Interviewer: The target is a DUF1311 domain-containing protein from Xanthomonadaceae: MKSFTTLLLLLAGAAHADDHWCDLPRAHPLDAAMAVAMEASGGVTVDMHDAQGVAFDGWDAELNRLYRNVMQQFGDGVRAITLRDAQRAWLAWDRAETRSDLAQQAEGGSSGPLMVTALATQRRRARACTLHDMQGEP

The starting nanobody, numbered sequentially rather than by an antibody scheme, is: QVQLVESGGGLVQPGGSLRLSCVASGFTLSDYTINWFRQAPGKEREFVAGVKSRLGVTYYADSVKGRFTVSRDDAKNTVYLQMNSLKPEDTGVYYCKRSPSYNDPPLWGQGTQVTVSS

Designer: Every structure and binding verdict here comes from computation, not measurement.

Interviewer: The first step is D31→F/N35→W, in the binder's CDR1. D31 grazes target D57, and N35 hydrogen-bonds to target D50. Would this raise or lower predicted binding?

Designer: Lower it sharply, most likely, so the starting sequence remains the working design. No reliable pose emerges. Tryptophan may be too bulky for asparagine's polar spot, though either mutation could be responsible.

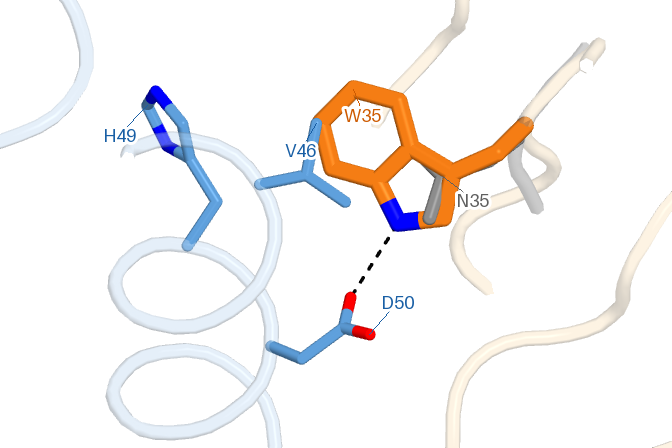
N35→W beside target V46, H49 and D50, with the old side chain gray, the new one orange and target residues blue. In every panel, a dashed line is a polar contact in that particular model; some don't hold up in repeat predictions, and the text doesn't count them.

Interviewer: Next is D31→R/L55→V/S99→D. D31 skims target D57, L55 in CDR2 rests against target F56, T117 and A120, and S99 in CDR3 hydrogen-bonds to target D50. Suppose I claim this binds better: do you agree?

Designer: I disagree; it is predicted to bind far worse, with no dependable placement. Valine may fall short of the patch that leucine reaches, and aspartate at 99 could repel target D50.

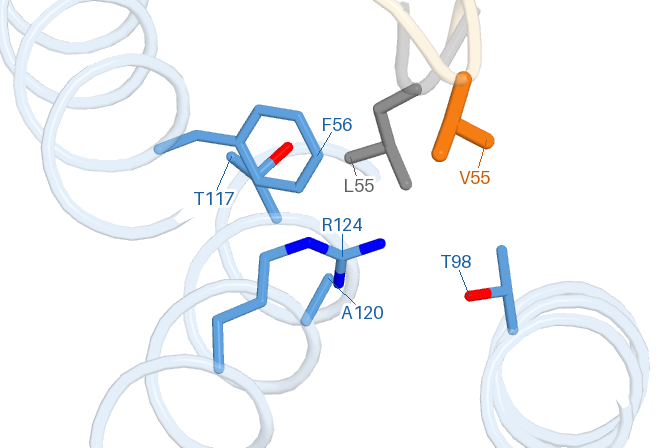
L55→V, overlaid on the earlier pose, near target F56, T117 and A120.

Interviewer: Could L55→M/S99→G/S101→P weaken the interaction? It changes the same leucine and serine, plus CDR3's S101, which brushes target V54.

Designer: Yes, it likely weakens it greatly, and the new contacts are uncertain. Glycine has no hydroxyl to offer target D50, and glycine and proline together might reshape the loop.

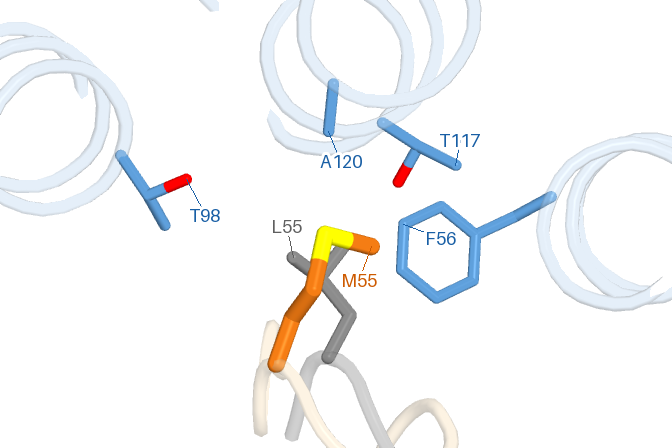
L55→M among target F56, T98, T117 and A120.

Interviewer: N35→Y/S101→T replaces the asparagine bonded to target D50 and the serine near target V54. Tighter, looser or the same?

Designer: Much looser, by prediction, and without a convincing pose. Serine to threonine is a modest change, so I suspect another oversized aromatic at 35, though nothing isolates it.

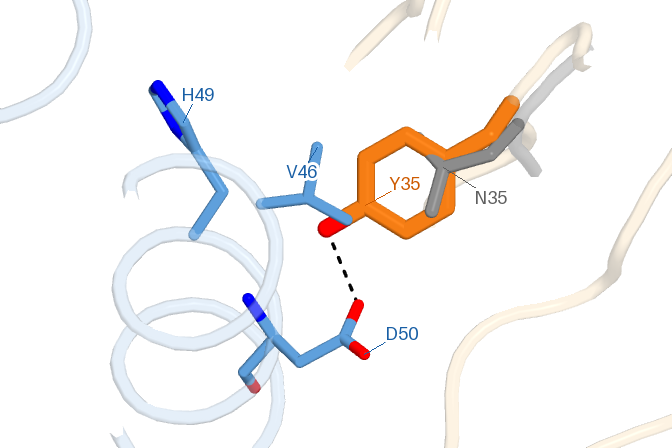
N35→Y beside target V46, H49 and D50.

Interviewer: Consider Y59→H/S99→Y. Y59 in CDR2 lies against target H49 and P113, while S99 bonds to target D50. Should binding rise or fall?

Designer: Fall, most likely. The nanobody is modelled in a different pose, where H59 hydrogen-bonds to the backbone of target G136 and touches G136 and P138, and binder Y99 meets target Q135 and G136. Altering both anchors may make the original site less attractive, and the new contacts apparently don't compensate.

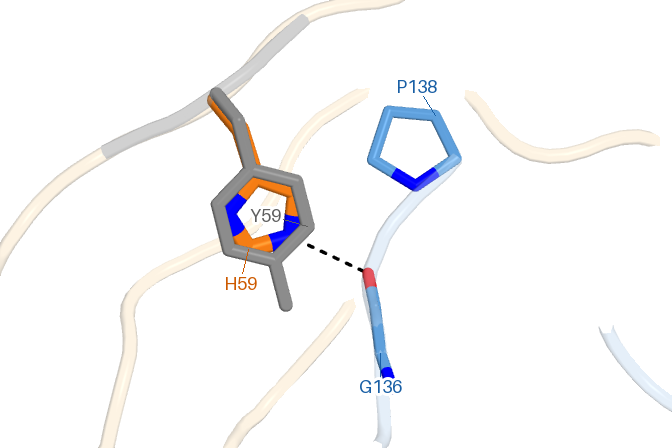
Y59→H near target G136 and P138, with the old binder overlaid on the new pose.

Interviewer: S53→R/Y59→D replaces a CDR2 serine hydrogen-bonded to target D57, and the tyrosine on target H49 and P113. The claim is that it beats the working design. Agree or disagree?

Designer: Disagree; computed binding is far worse, and no pose is trustworthy. Arginine could in principle pair with target D57, but aspartate at 59 trades a broad ring for a small, charged group that is probably costly to bury.

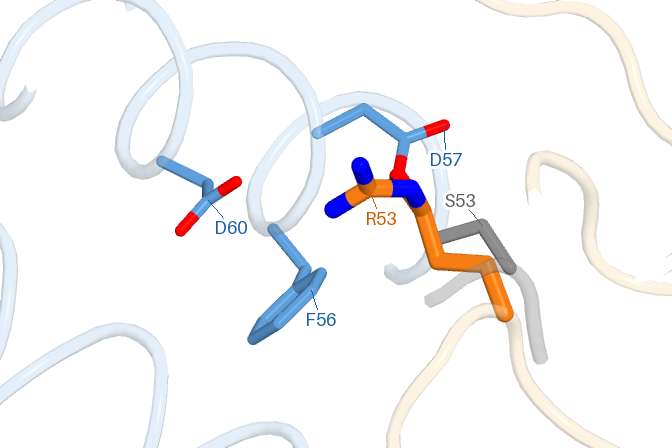
S53→R near target F56, D57 and D60.

Interviewer: Might D31→Q/L55→W weaken binding? D31 hardly reaches target D57, whereas L55 sits against target F56, T117 and A120.

Designer: Yes, a large loss is expected, with no clear binding arrangement. Tryptophan may overfill the leucine's space. Smaller, more flexible and larger replacements all appear in losing variants, hinting that shape matters as well as hydrophobicity.

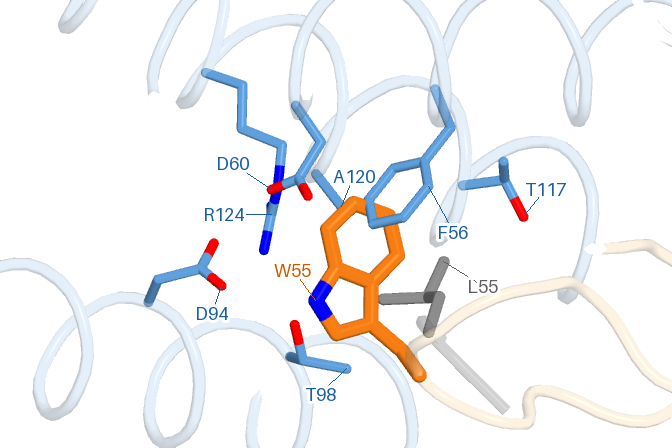
L55→W, overlaid on the earlier pose, near target F56, T98, T117 and A120.

Interviewer: What is your verdict on T58→D/Y59→G/Y102→F? T58 in CDR2 brushes target P113, Y59 covers target H49 and P113, and Y102 in CDR3 just reaches target V54.

Designer: Far looser in the prediction, which cannot place the binder reliably. Glycine strips away the ring at 59 and may slacken CDR2, but the separate effects are unknown.

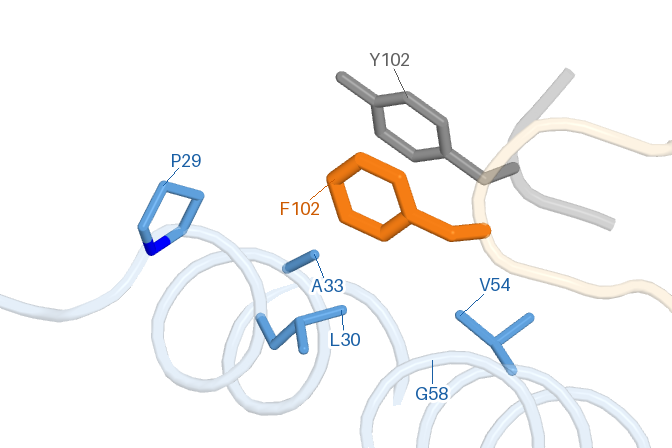
Y102→F near target L30, V54 and G58.

Interviewer: D31→Y/Y59→H alters the faint contact with target D57 and the ring on target H49 and P113. Would you expect binding to go up or down?

Designer: Down, most likely, so we still keep the starting design. The pose is unresolved. Histidine is smaller than tyrosine and may cover that surface less well.

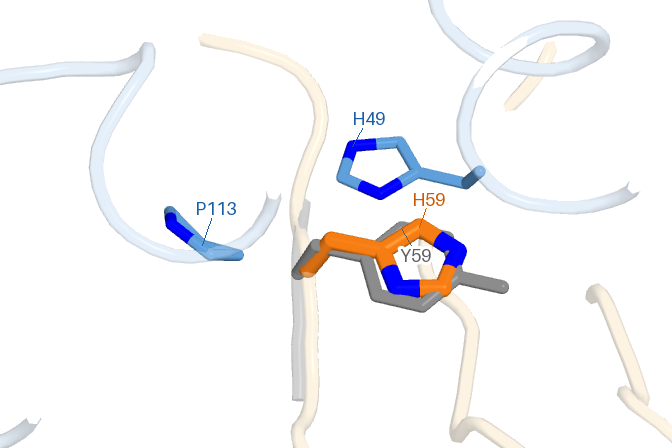
Y59→H beside target H49 and P113.

Interviewer: Now K52→L/S53→F/R54→A, all in CDR2. K52 hydrogen-bonds to target H49, Q52 and T117 and leans on H49. S53 bonds to target D57, and R54 forms salt bridges with target D57 and D60. If I call this a better binder, do you agree?

Designer: I agree; it is predicted to bind better and becomes the working design. L52 lies against target T117, A54 meets target F56, and F53 has no consistent partner. Binder L55 also gains contact with target T98. Closer nonpolar packing may outweigh polar bonds that compete with water, but the contacts don't fully explain the gain, and no single mutation can take the credit.

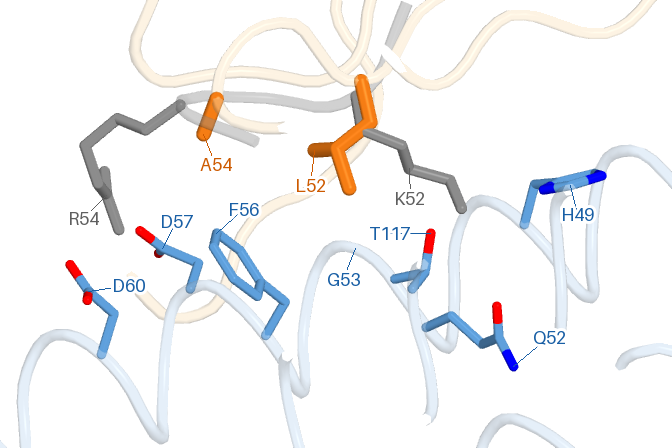
K52→L and R54→A among target H49, Q52, F56, D57, D60 and T117.

Interviewer: From that design, could D31→T/V57→I/Y102→P weaken the interaction? D31 still grazes target D57. Binder V57, in CDR2, touches target P113 and V116, and Y102 now rests on target L30 and G58.

Designer: Yes, it likely weakens it severely, leaving no credible pose. Proline removes the aromatic ring and constrains the backbone, while isoleucine might crowd a snug contact.

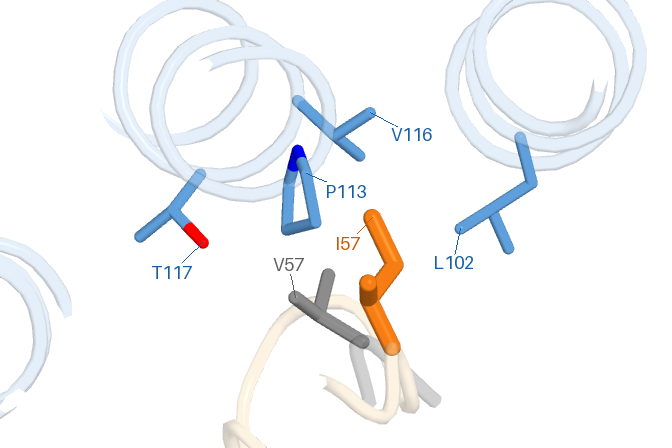
V57→I, overlaid on the earlier pose, near target L102, P113, V116 and T117.

Interviewer: Take L55→M/S101→G/Y102→Q. L55 contacts target F56, T98, T117 and A120, S101 skims target V54 and D57, and Y102 lies on target L30 and G58. Tighter, looser or unchanged?

Designer: Much looser, as modelled, with the contacts left undetermined. Methionine may fit less neatly than branched leucine, and glutamine lacks tyrosine's broad face, so both patches could suffer.

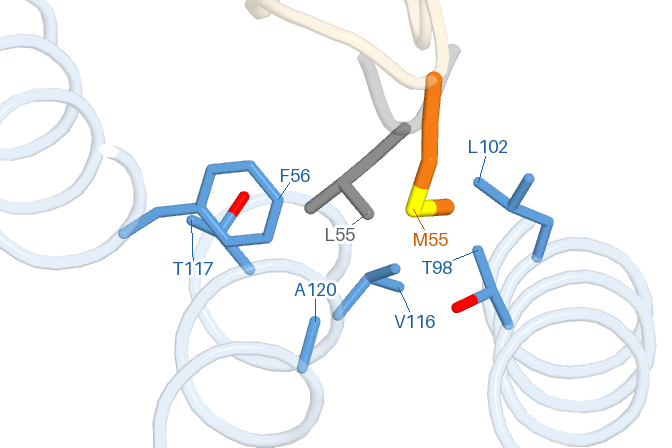
L55→M, overlaid on the earlier pose, near target F56, T98, T117 and A120.

Interviewer: P100→E/Y102→V changes a CDR3 proline that brushes target V54, and the tyrosine on target L30 and G58. Does expected binding rise or fall?

Designer: It most likely falls a long way, and no firm pose results. Glutamate frees the backbone and brings negative charge toward an acidic helix, while valine may be too short to replace the ring.

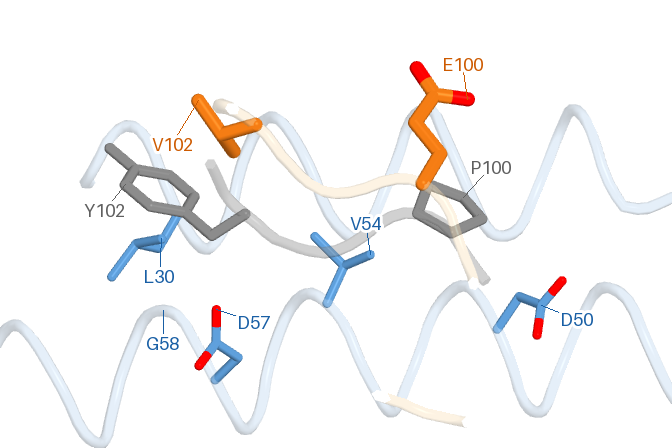
P100→E and Y102→V, overlaid on the earlier pose, near target L30, D50, V54, D57 and G58.

Interviewer: L55→F/S99→I/Y102→T replaces the leucine in the patch around target F56, the serine bonded to target D50, and the tyrosine on target L30 and G58. I claim it binds better. Agree or disagree?

Designer: Disagree; it is predicted to bind far worse. The pose shifts, so F55 only grazes target F56, R95, T98 and R124, and I99 finds no lasting contact. T102 hydrogen-bonds to target D57, binder F53 reaches target F56, and binder P100 settles on target D50 and V54.

However, binder N35, framework F47 and L52 lose their contacts with target D50, V46 and T117, respectively. The bulkier residues at 55 and 99 may push the nanobody out of its seat.

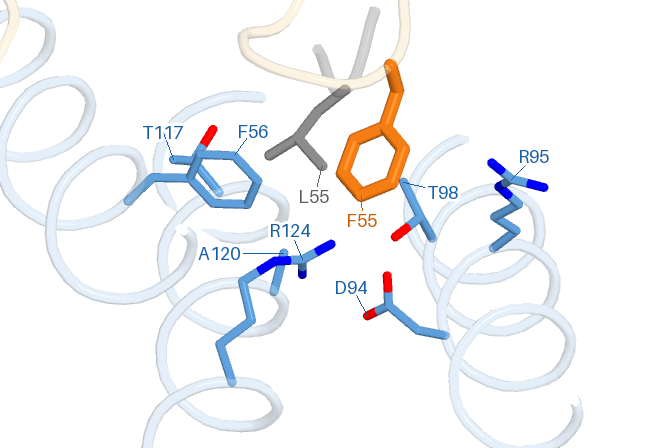
L55→F near target F56, R95, T98 and R124.

Interviewer: Could L52→R/A54→R weaken binding? In CDR2, L52 touches target T117 and A54 touches target F56.

Designer: Unlikely; it is predicted to strengthen it greatly, and this becomes the working design. R52 keeps the packing against target T117 and hydrogen-bonds to both T117 and the backbone of target H49. R54 lies on target F56 and forms a salt bridge with target D60.

Arginine's long stem and charged tip plausibly supply packing and polar bonds together. That seems to outweigh R54's closeness to the positive target R124 and the loss of binder N35's bond to target D50. Neither mutation is assessed alone.

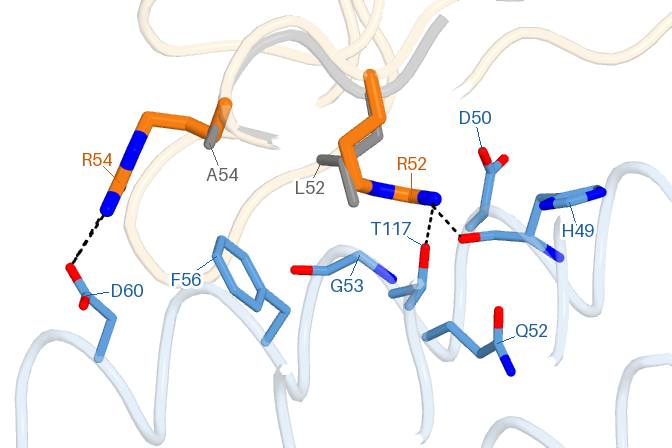
L52→R and A54→R among target H49, F56, D60 and T117.

Interviewer: Which design is best overall?

Designer: The predictions favor this one: QVQLVESGGGLVQPGGSLRLSCVASGFTLSDYTINWFRQAPGKEREFVAGVRFRLGVTYYADSVKGRFTVSRDDAKNTVYLQMNSLKPEDTGVYYCKRSPSYNDPPLWGQGTQVTVSS

It has a confidently modelled interface and is expected to bind far better than the start. Because position 54 returns to arginine, the net change is just K52→R/S53→F.

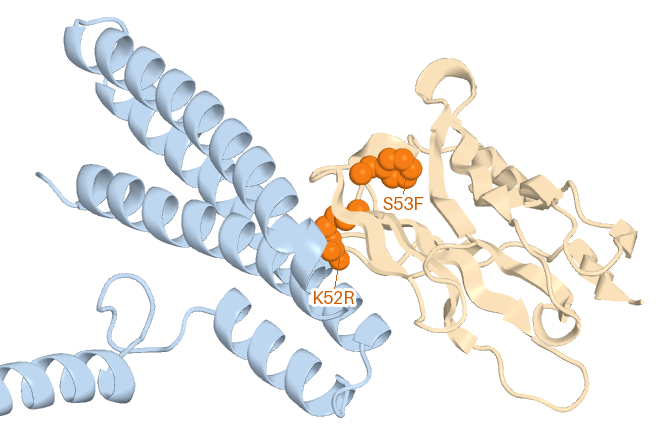
The final complex, with the target pale blue, the binder pale orange and the side chains from K52→R/S53→F as orange spheres.

Interviewer: So what does this target want from a binder?

Designer: The predictions favor a CDR2 that combines polar bonds with well-fitted packing. That means arginine at 52 for target H49 and T117, arginine at 54 for target F56 and D60, and leucine at 55 for target F56, T98, T117 and A120. Compact, nonpolar V57 covers target P113 and V116, and aromatic Y59 covers target H49 and P113. Binder F53 is carried along, but its role is unclear.

Elsewhere, they favor framework F47 against target V46, a small hydrogen-bond donor at 99 for target D50, and tyrosine at 102 against target L30, D57 and G58.

They disfavor variants that put large aromatics at binder position 35, replace its L55, Y59, S99 or Y102, or add acidic residues facing the target's aspartates. Since every step combines mutations, these preferences remain inferences.